Client: The target is a bacterial putative ATP-dependent zinc protease domain-containing protein, possibly one domain of it: MKILKQPPKTTIGWREWATLPELGIDLIKTKVDTGARTSALHAFALNPFTENGKNKIRFDIHPFQHNTDKVITCTADVIDIRWITDSGGHSEQRYVIKTPLTLAGITWPIEVTLTERDTMLFRMLLGRSAIRRRYIVDPARSFITKKGKV

The starting minibinder is: MPSREELERLVAEYRELALRMLREYVRNNPELGGDEEDVQDEVNLQLRVYLAGSLRGRERAYFDMFSREYARYHSPEDTDRLVELGERIAQ

A model of the two together, with the target as the first chain:
């Protein structure tokens, strides 16, 4: 009897280091947020613009990294502007970008909302759409995947 | 401009207050996660930004956003003092 084997899911901790390569972010601390469908990136100085008929946004991030204390300026395509209501009941309009995420050695595009609301300790939250089908989350562990750089 | 000795006092005072405020935040919001390692990392980052003396342009925008978010979770007295200390450190 043969059963088709599904690809194994990768185990990650409730917080991990990740890379956003197209944004030029080599290392960013992220937290799993199962209360949100869509991932969020803590960004500021949001400056939308149009280039060759495409909607784009320039924004700044201060990623948490041991070897840098500088603000990074990023540019990305805007794929949507959405009303987002978080698990605490707060609603705001957010720009939505689509950009590759590298986590646990796998790179794939995710949708990310940009928010100026500070989550206090994490610059990025991973929502359910970024986790499902690829990862199993161990809530008792942290940083069990290898960093891209140290 | 503060002397080296005054700057060291300002940094120590900022660290003490910021640690107390963020520890209270973590205690009061257990569902959001975060532990002492995250608190220490955040306070160290804030101090590195201020000590770089770069509260202009992009770093000023970060400081302004950060100060607004503290005001959402902490007493006005603590928030005002923390902002004052940060501004003096950045001088």
């Amino acid at each position: 009897m043969k059963i088709l084997k599904q690809p194994p899911k990768t185990t990650i901790g409730w917080r991990e280091w990740a890379t956003l390569p197209e944004l030029g972010i080599d290392l960013i601390k992220t937290k799993v947020d199962t209360g949100a469908r869509t991932s969020a990136l803590h960004a500021f100085a949001l400056n939308p613009f149009t280039e060759n008929g495409k909607n784009k946004i320039r924004f700044d991030i201060h990623p948490f990294q041991h070897n840098t204390d500088k603000v990074i300026t990023c540019t990305a395509d805007v794929i949507d502007i959405r009303w987002i209501t978080d698990s605490g009941g707060h609603s705001e309009q957010r720009y939505v970008i689509k950009t590759p995420l590298t986590l646990a050695g796998i790179t794939w595009p995710i949708e990310v909302t940009l928010t100026e609301r500070d989550t206090m300790l994490f610059r990025m939250l991973l929502g359910r759409s970024a986790i499902r089908r690829r990862y199993i989350v161990d809530p008792a562990r942290s940083f069990i995947t290898k960093k891209g750089k140290v | 401009m503060p002397s080296r000795e005054e700057l060291e006092r300002l940094v120590a005072e900022y660290r003490e207050l910021a640690l107390r405020m963020l520890r209270e935040y973590v205690r009061n919001n257990p569902e959001l996660g975060g532990d002492e390692e995250d608190v220490q990392d955040e306070v160290n980052l804030q101090l590195r930004v201020y000590l770089a003396g770069s509260l202009r342009g992009r770093e000023r925008a970060y400081f302004d956003m950060f100060s607004r978010e503290y005001a959402r979770y902490h007493s006005p007295e603590d928030t005002d003092r923390l902002v004052e200390l940060g501004e003096r450190i950045a001088q």

Which site are we looking at?

Consultant: A patch of target strands and loops, including R15, K29, F44, D60 to T73 and E116 to R123. All structures and binding outcomes here are computed, not measured. The starting binder has no reliable pose.

Client: What does L45R, in helix 2, do to binding?

Consultant: It reduces predicted binding. Neither leucine nor arginine gives a dependable pose, so contacts cannot say why. The start remains the parent sequence.

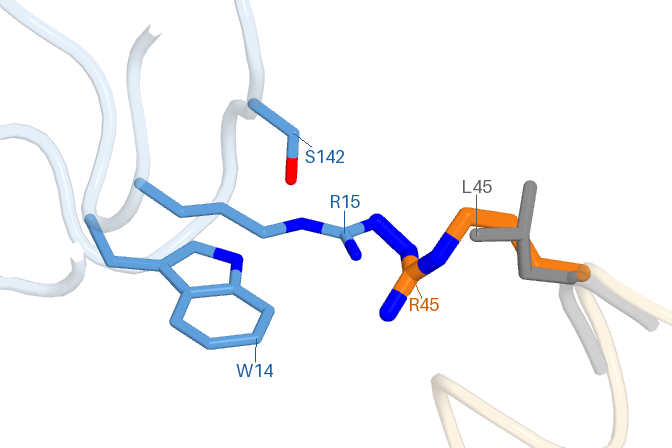
L45R near target W14 and R15, old binder overlaid on the new pose, with the old side chain gray, the new orange and target residues blue. Here and below, any dashes link polar atoms that lie close in one sampled model; some don't hold up in repeat predictions, and the text doesn't count them.

Client: If we introduce G34A, in a loop, should the binder improve?

Consultant: No, expect a decline. Alanine restricts the backbone, but with both placements uncertain, the cause is unclear. We keep glycine.

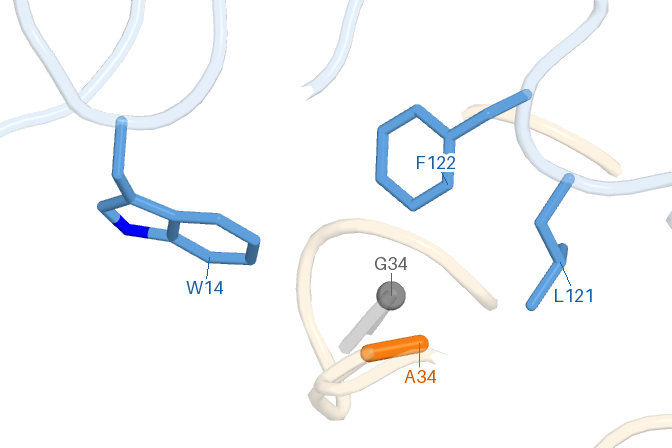
G34A with target W14, L121 and F122.

Client: Is L45S+E69N predicted to be the better binder?

Consultant: Yes, far better, and it becomes the parent sequence. A credible pose appears: S45 hydrogen-bonds to target R123, and N69, in helix 3, to the backbone of target E116 and D118. Removing a negative charge beside those acidic residues may help, as may a smaller side chain at 45, but this step cannot separate the two.

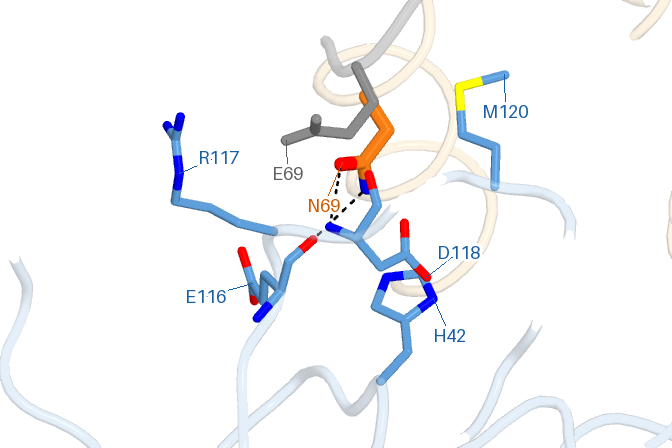
E69N with target E116, R117 and D118.

Client: How would you rate M65Y, in helix 3?

Consultant: Beneficial, by prediction, so it carries forward. Methionine lies against target H42 and F44. Tyrosine keeps F44, trades H42 for E116 and D118, and hydrogen-bonds to D118. A ring tipped with a hydroxyl seems to suit this aromatic and acidic surface.

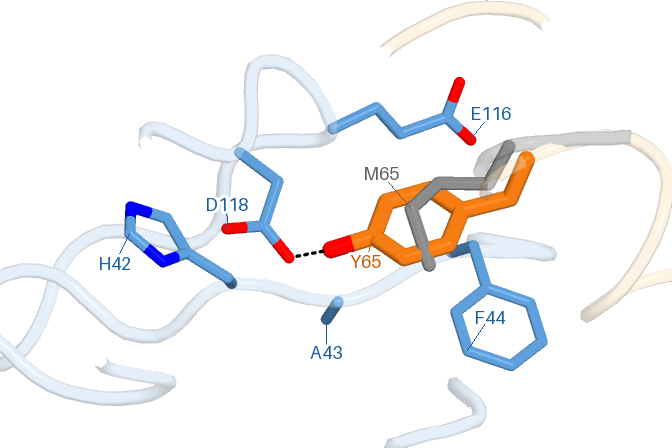
M65Y with target H42, F44, E116 and D118.

Client: What is the consequence of S45N?

Consultant: Greatly reduced predicted binding. In the parent sequence, serine now rests against target D69; with asparagine, the pose becomes unreliable. Both are polar, so the extra bulk may be responsible. Serine stays.

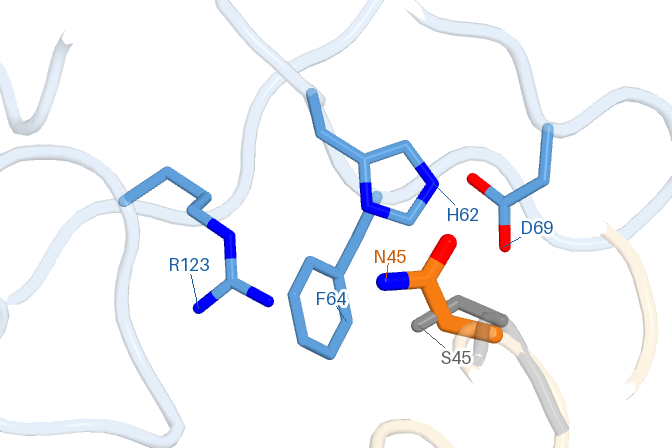
S45N overlaid on the parent pose, with target H62, F64, D69 and R123.

Client: Should we expect a gain from E42I, in helix 2?

Consultant: No, expect a steep decline. Glutamate touches target F64 and L121 and forms a salt bridge with R123. Isoleucine cannot pair with that charge, and no trustworthy pose remains. We keep glutamate.

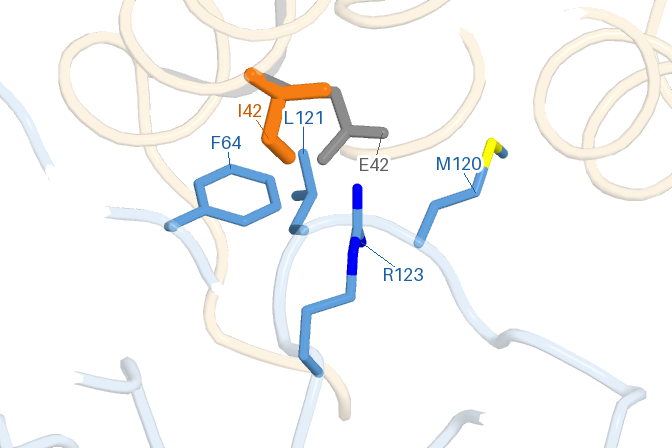
E42I overlaid on the parent pose, with target F64, L121 and R123.

Client: Is E42L predicted to beat the parent sequence?

Consultant: No, it is predicted far worse, again without a firm pose, and is dropped. Two differently shaped hydrophobic residues fare alike, suggesting that nonpolar contact cannot replace the bridge to target R123.

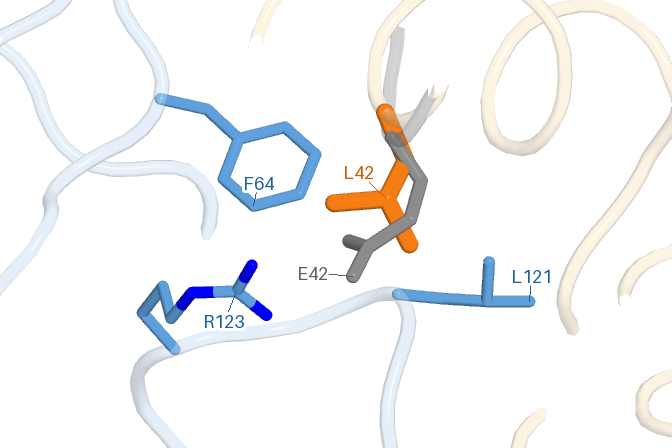
E42L overlaid on the parent pose, with target F64, L121 and R123.

Client: Rate Y73F, in helix 3.

Consultant: Most likely neutral in the model, so tyrosine stays. Either ring sits against target M120. The hydroxyl's bond to the target's D118 backbone goes, while binder R72 gains one there, perhaps compensating.

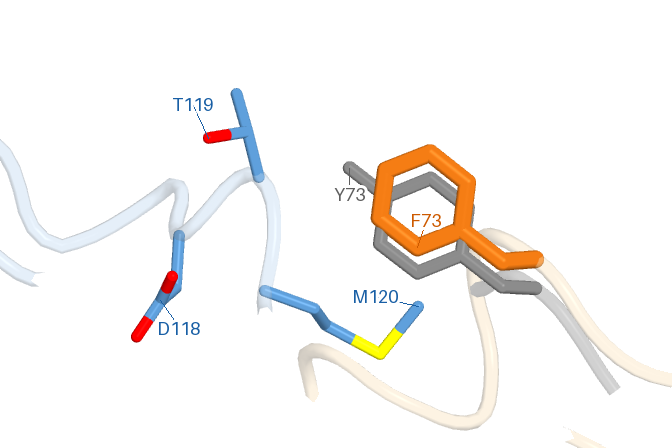
Y73F with target D118, T119 and M120.

Client: Summarise the effect of P2R, in the N-terminal loop.

Consultant: Predicted binding is essentially unaltered. Neither residue touches the target consistently, and binder L32 loses contact with target L121 at no evident cost. The change is not kept.

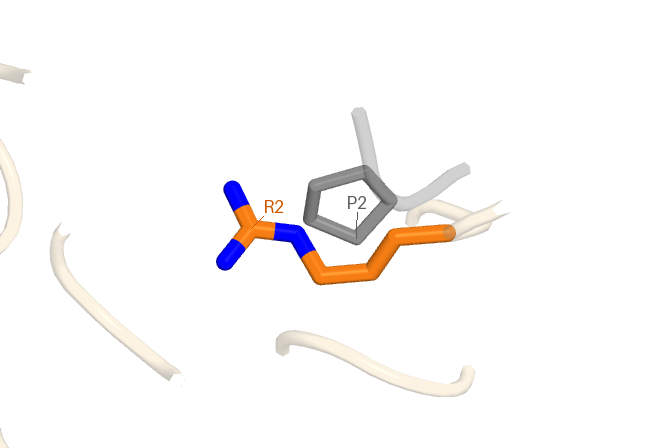
P2R, with no target residue near enough to draw.

Client: Would G34K+E37D improve the binder?

Consultant: No, expect a large decline, with no dependable pose. Loop residue G34 grazes target W14, L121 and F122, while E37, in helix 2, grazes R15 and F143. Lysine might crowd the loop, or aspartate might be too short, but neither can be singled out. The parent sequence stands.

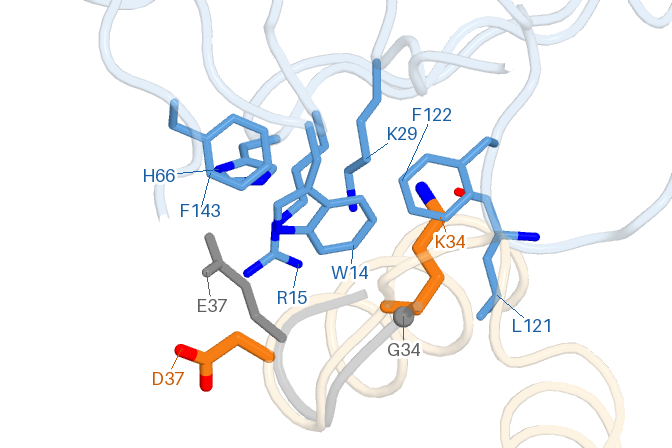
G34K+E37D overlaid on the parent pose, with target W14, R15, L121, F122 and F143.

Client: Is L55V, in the loop after helix 2, predicted to bind better?

Consultant: Yes, predicted better, and it joins the parent sequence. Leucine makes no lasting target contact, and valine only brushes target V71. Elsewhere, binder L22 and Y25 gain contact with target L121, and binder V49 with target D69. Binder L22, L32 and Y62 lose target M120, L121 and H62, respectively. The benefit may come from reseating the binder, since valine's own contact explains little.

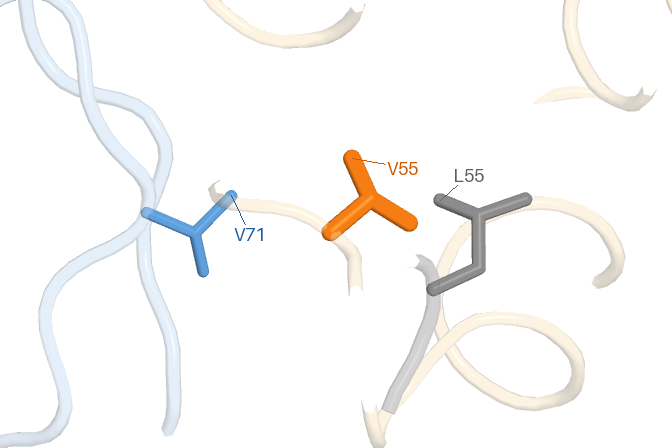
L55V near target V71, with the old binder overlaid on the new pose.

Client: How does H74F rate, in the loop after helix 3?

Consultant: Probably neutral for predicted binding. Both rings merely skim target M120. Binder E37 gains a salt bridge with target R15, and binder D38 packs against that arginine, while binder R58 loses packing against target F44 and D60. These shifts may cancel, and histidine stays.

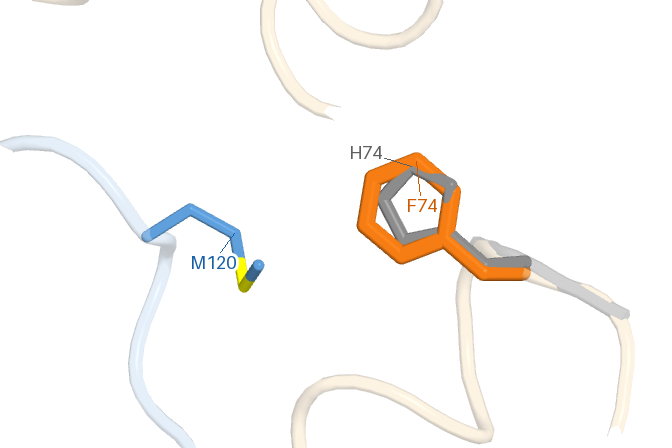
H74F with target M120.

Client: What follows from R58W, in the loop before helix 3?

Consultant: Sharply reduced predicted binding. Arginine lies against target F44, D60 and V71, forms a salt bridge with D60 and hydrogen-bonds to T73. Tryptophan offers bulk without charge, and the pose becomes uncertain. Arginine stays.

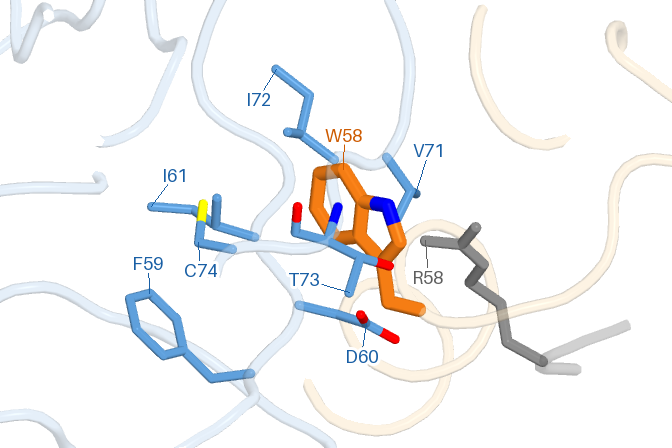
R58W overlaid on the parent pose, with target D60, V71 and T73.

Client: With V55 in place, should S45N bring an improvement?

Consultant: No, expect a severe decline, again without a reliable pose. Serine here hydrogen-bonds to target H62 and the F64 backbone, and touches Q65. Asparagine's poor showing in both backgrounds suggests a snug polar niche, so serine is retained.

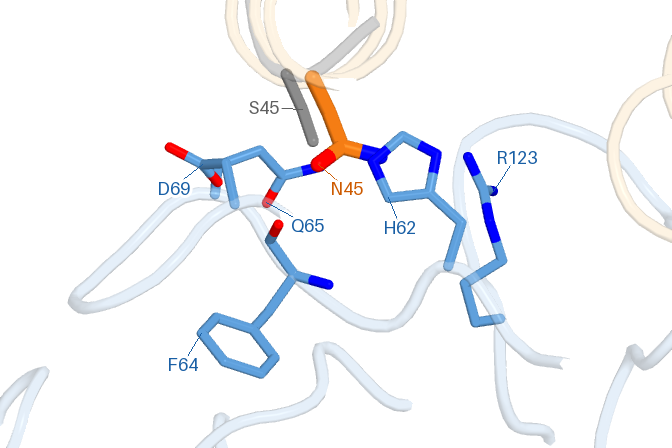
S45N overlaid on the parent pose, with target H62, F64 and Q65.

Client: Is R48S+R58M predicted to be the better binder?

Consultant: No, predicted far worse, with no convincing pose, so it is set aside. R48, in helix 2, forms a salt bridge with target D69 and hydrogen-bonds to the target's Q65 backbone. Serine lacks that reach and charge, while methionine at 58 cannot pair with target D60. Either loss, or both, could be responsible.

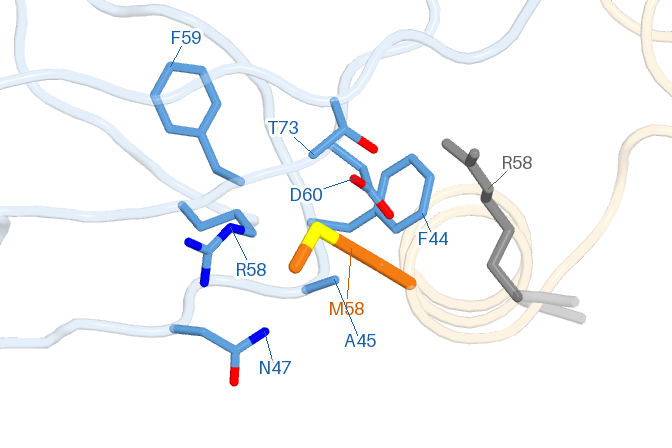
R58M overlaid on the parent pose, with target F44, D60 and T73.

Client: Which design comes out best overall?

Consultant: L45S+L55V+M65Y+E69N, predicted to bind far better than the start, with a confidently modelled interface: MPSREELERLVAEYRELALRMLREYVRNNPELGGDEEDVQDEVNSQLRVYLAGSVRGRERAYFDYFSRNYARYHSPEDTDRLVELGERIAQ

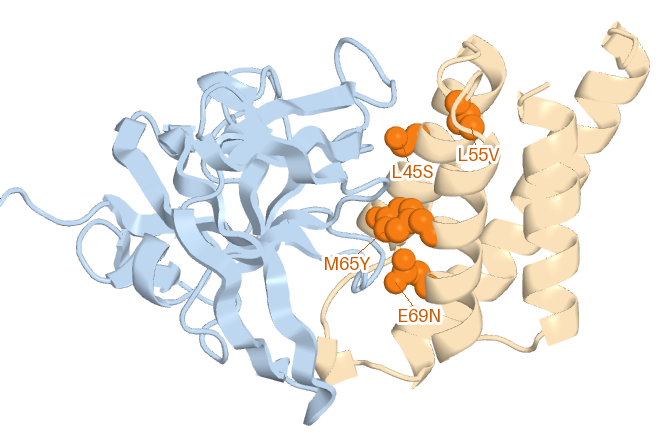
The final complex, target pale blue and binder pale orange, with side chains that differ from the start as orange spheres.

Client: So what does this target want from a binder?

Consultant: The predictions favor matched charges: binder E42 for target R123, binder R58 for target D60, and probably binder R48 for target D69. Binder D35, D38 and D41 also pair with the target's R15 and K29 patch, though no step changes them.

They favor a small serine at binder position 45, beside target H62, and tyrosine at 65, spanning target F44 and D118. Asparagine at 69 bonds to the target's E116 and D118 backbone, although its separate value is untested. Binder L22, Y25, Y70 and Y73 cover target M120 and L121, with either tyrosine or phenylalanine serving at 73. Valine at 55 seems to help indirectly.

The predictions argue against enlarging binder S45, replacing E42 or R58 with hydrophobic residues and, less certainly, giving up G34.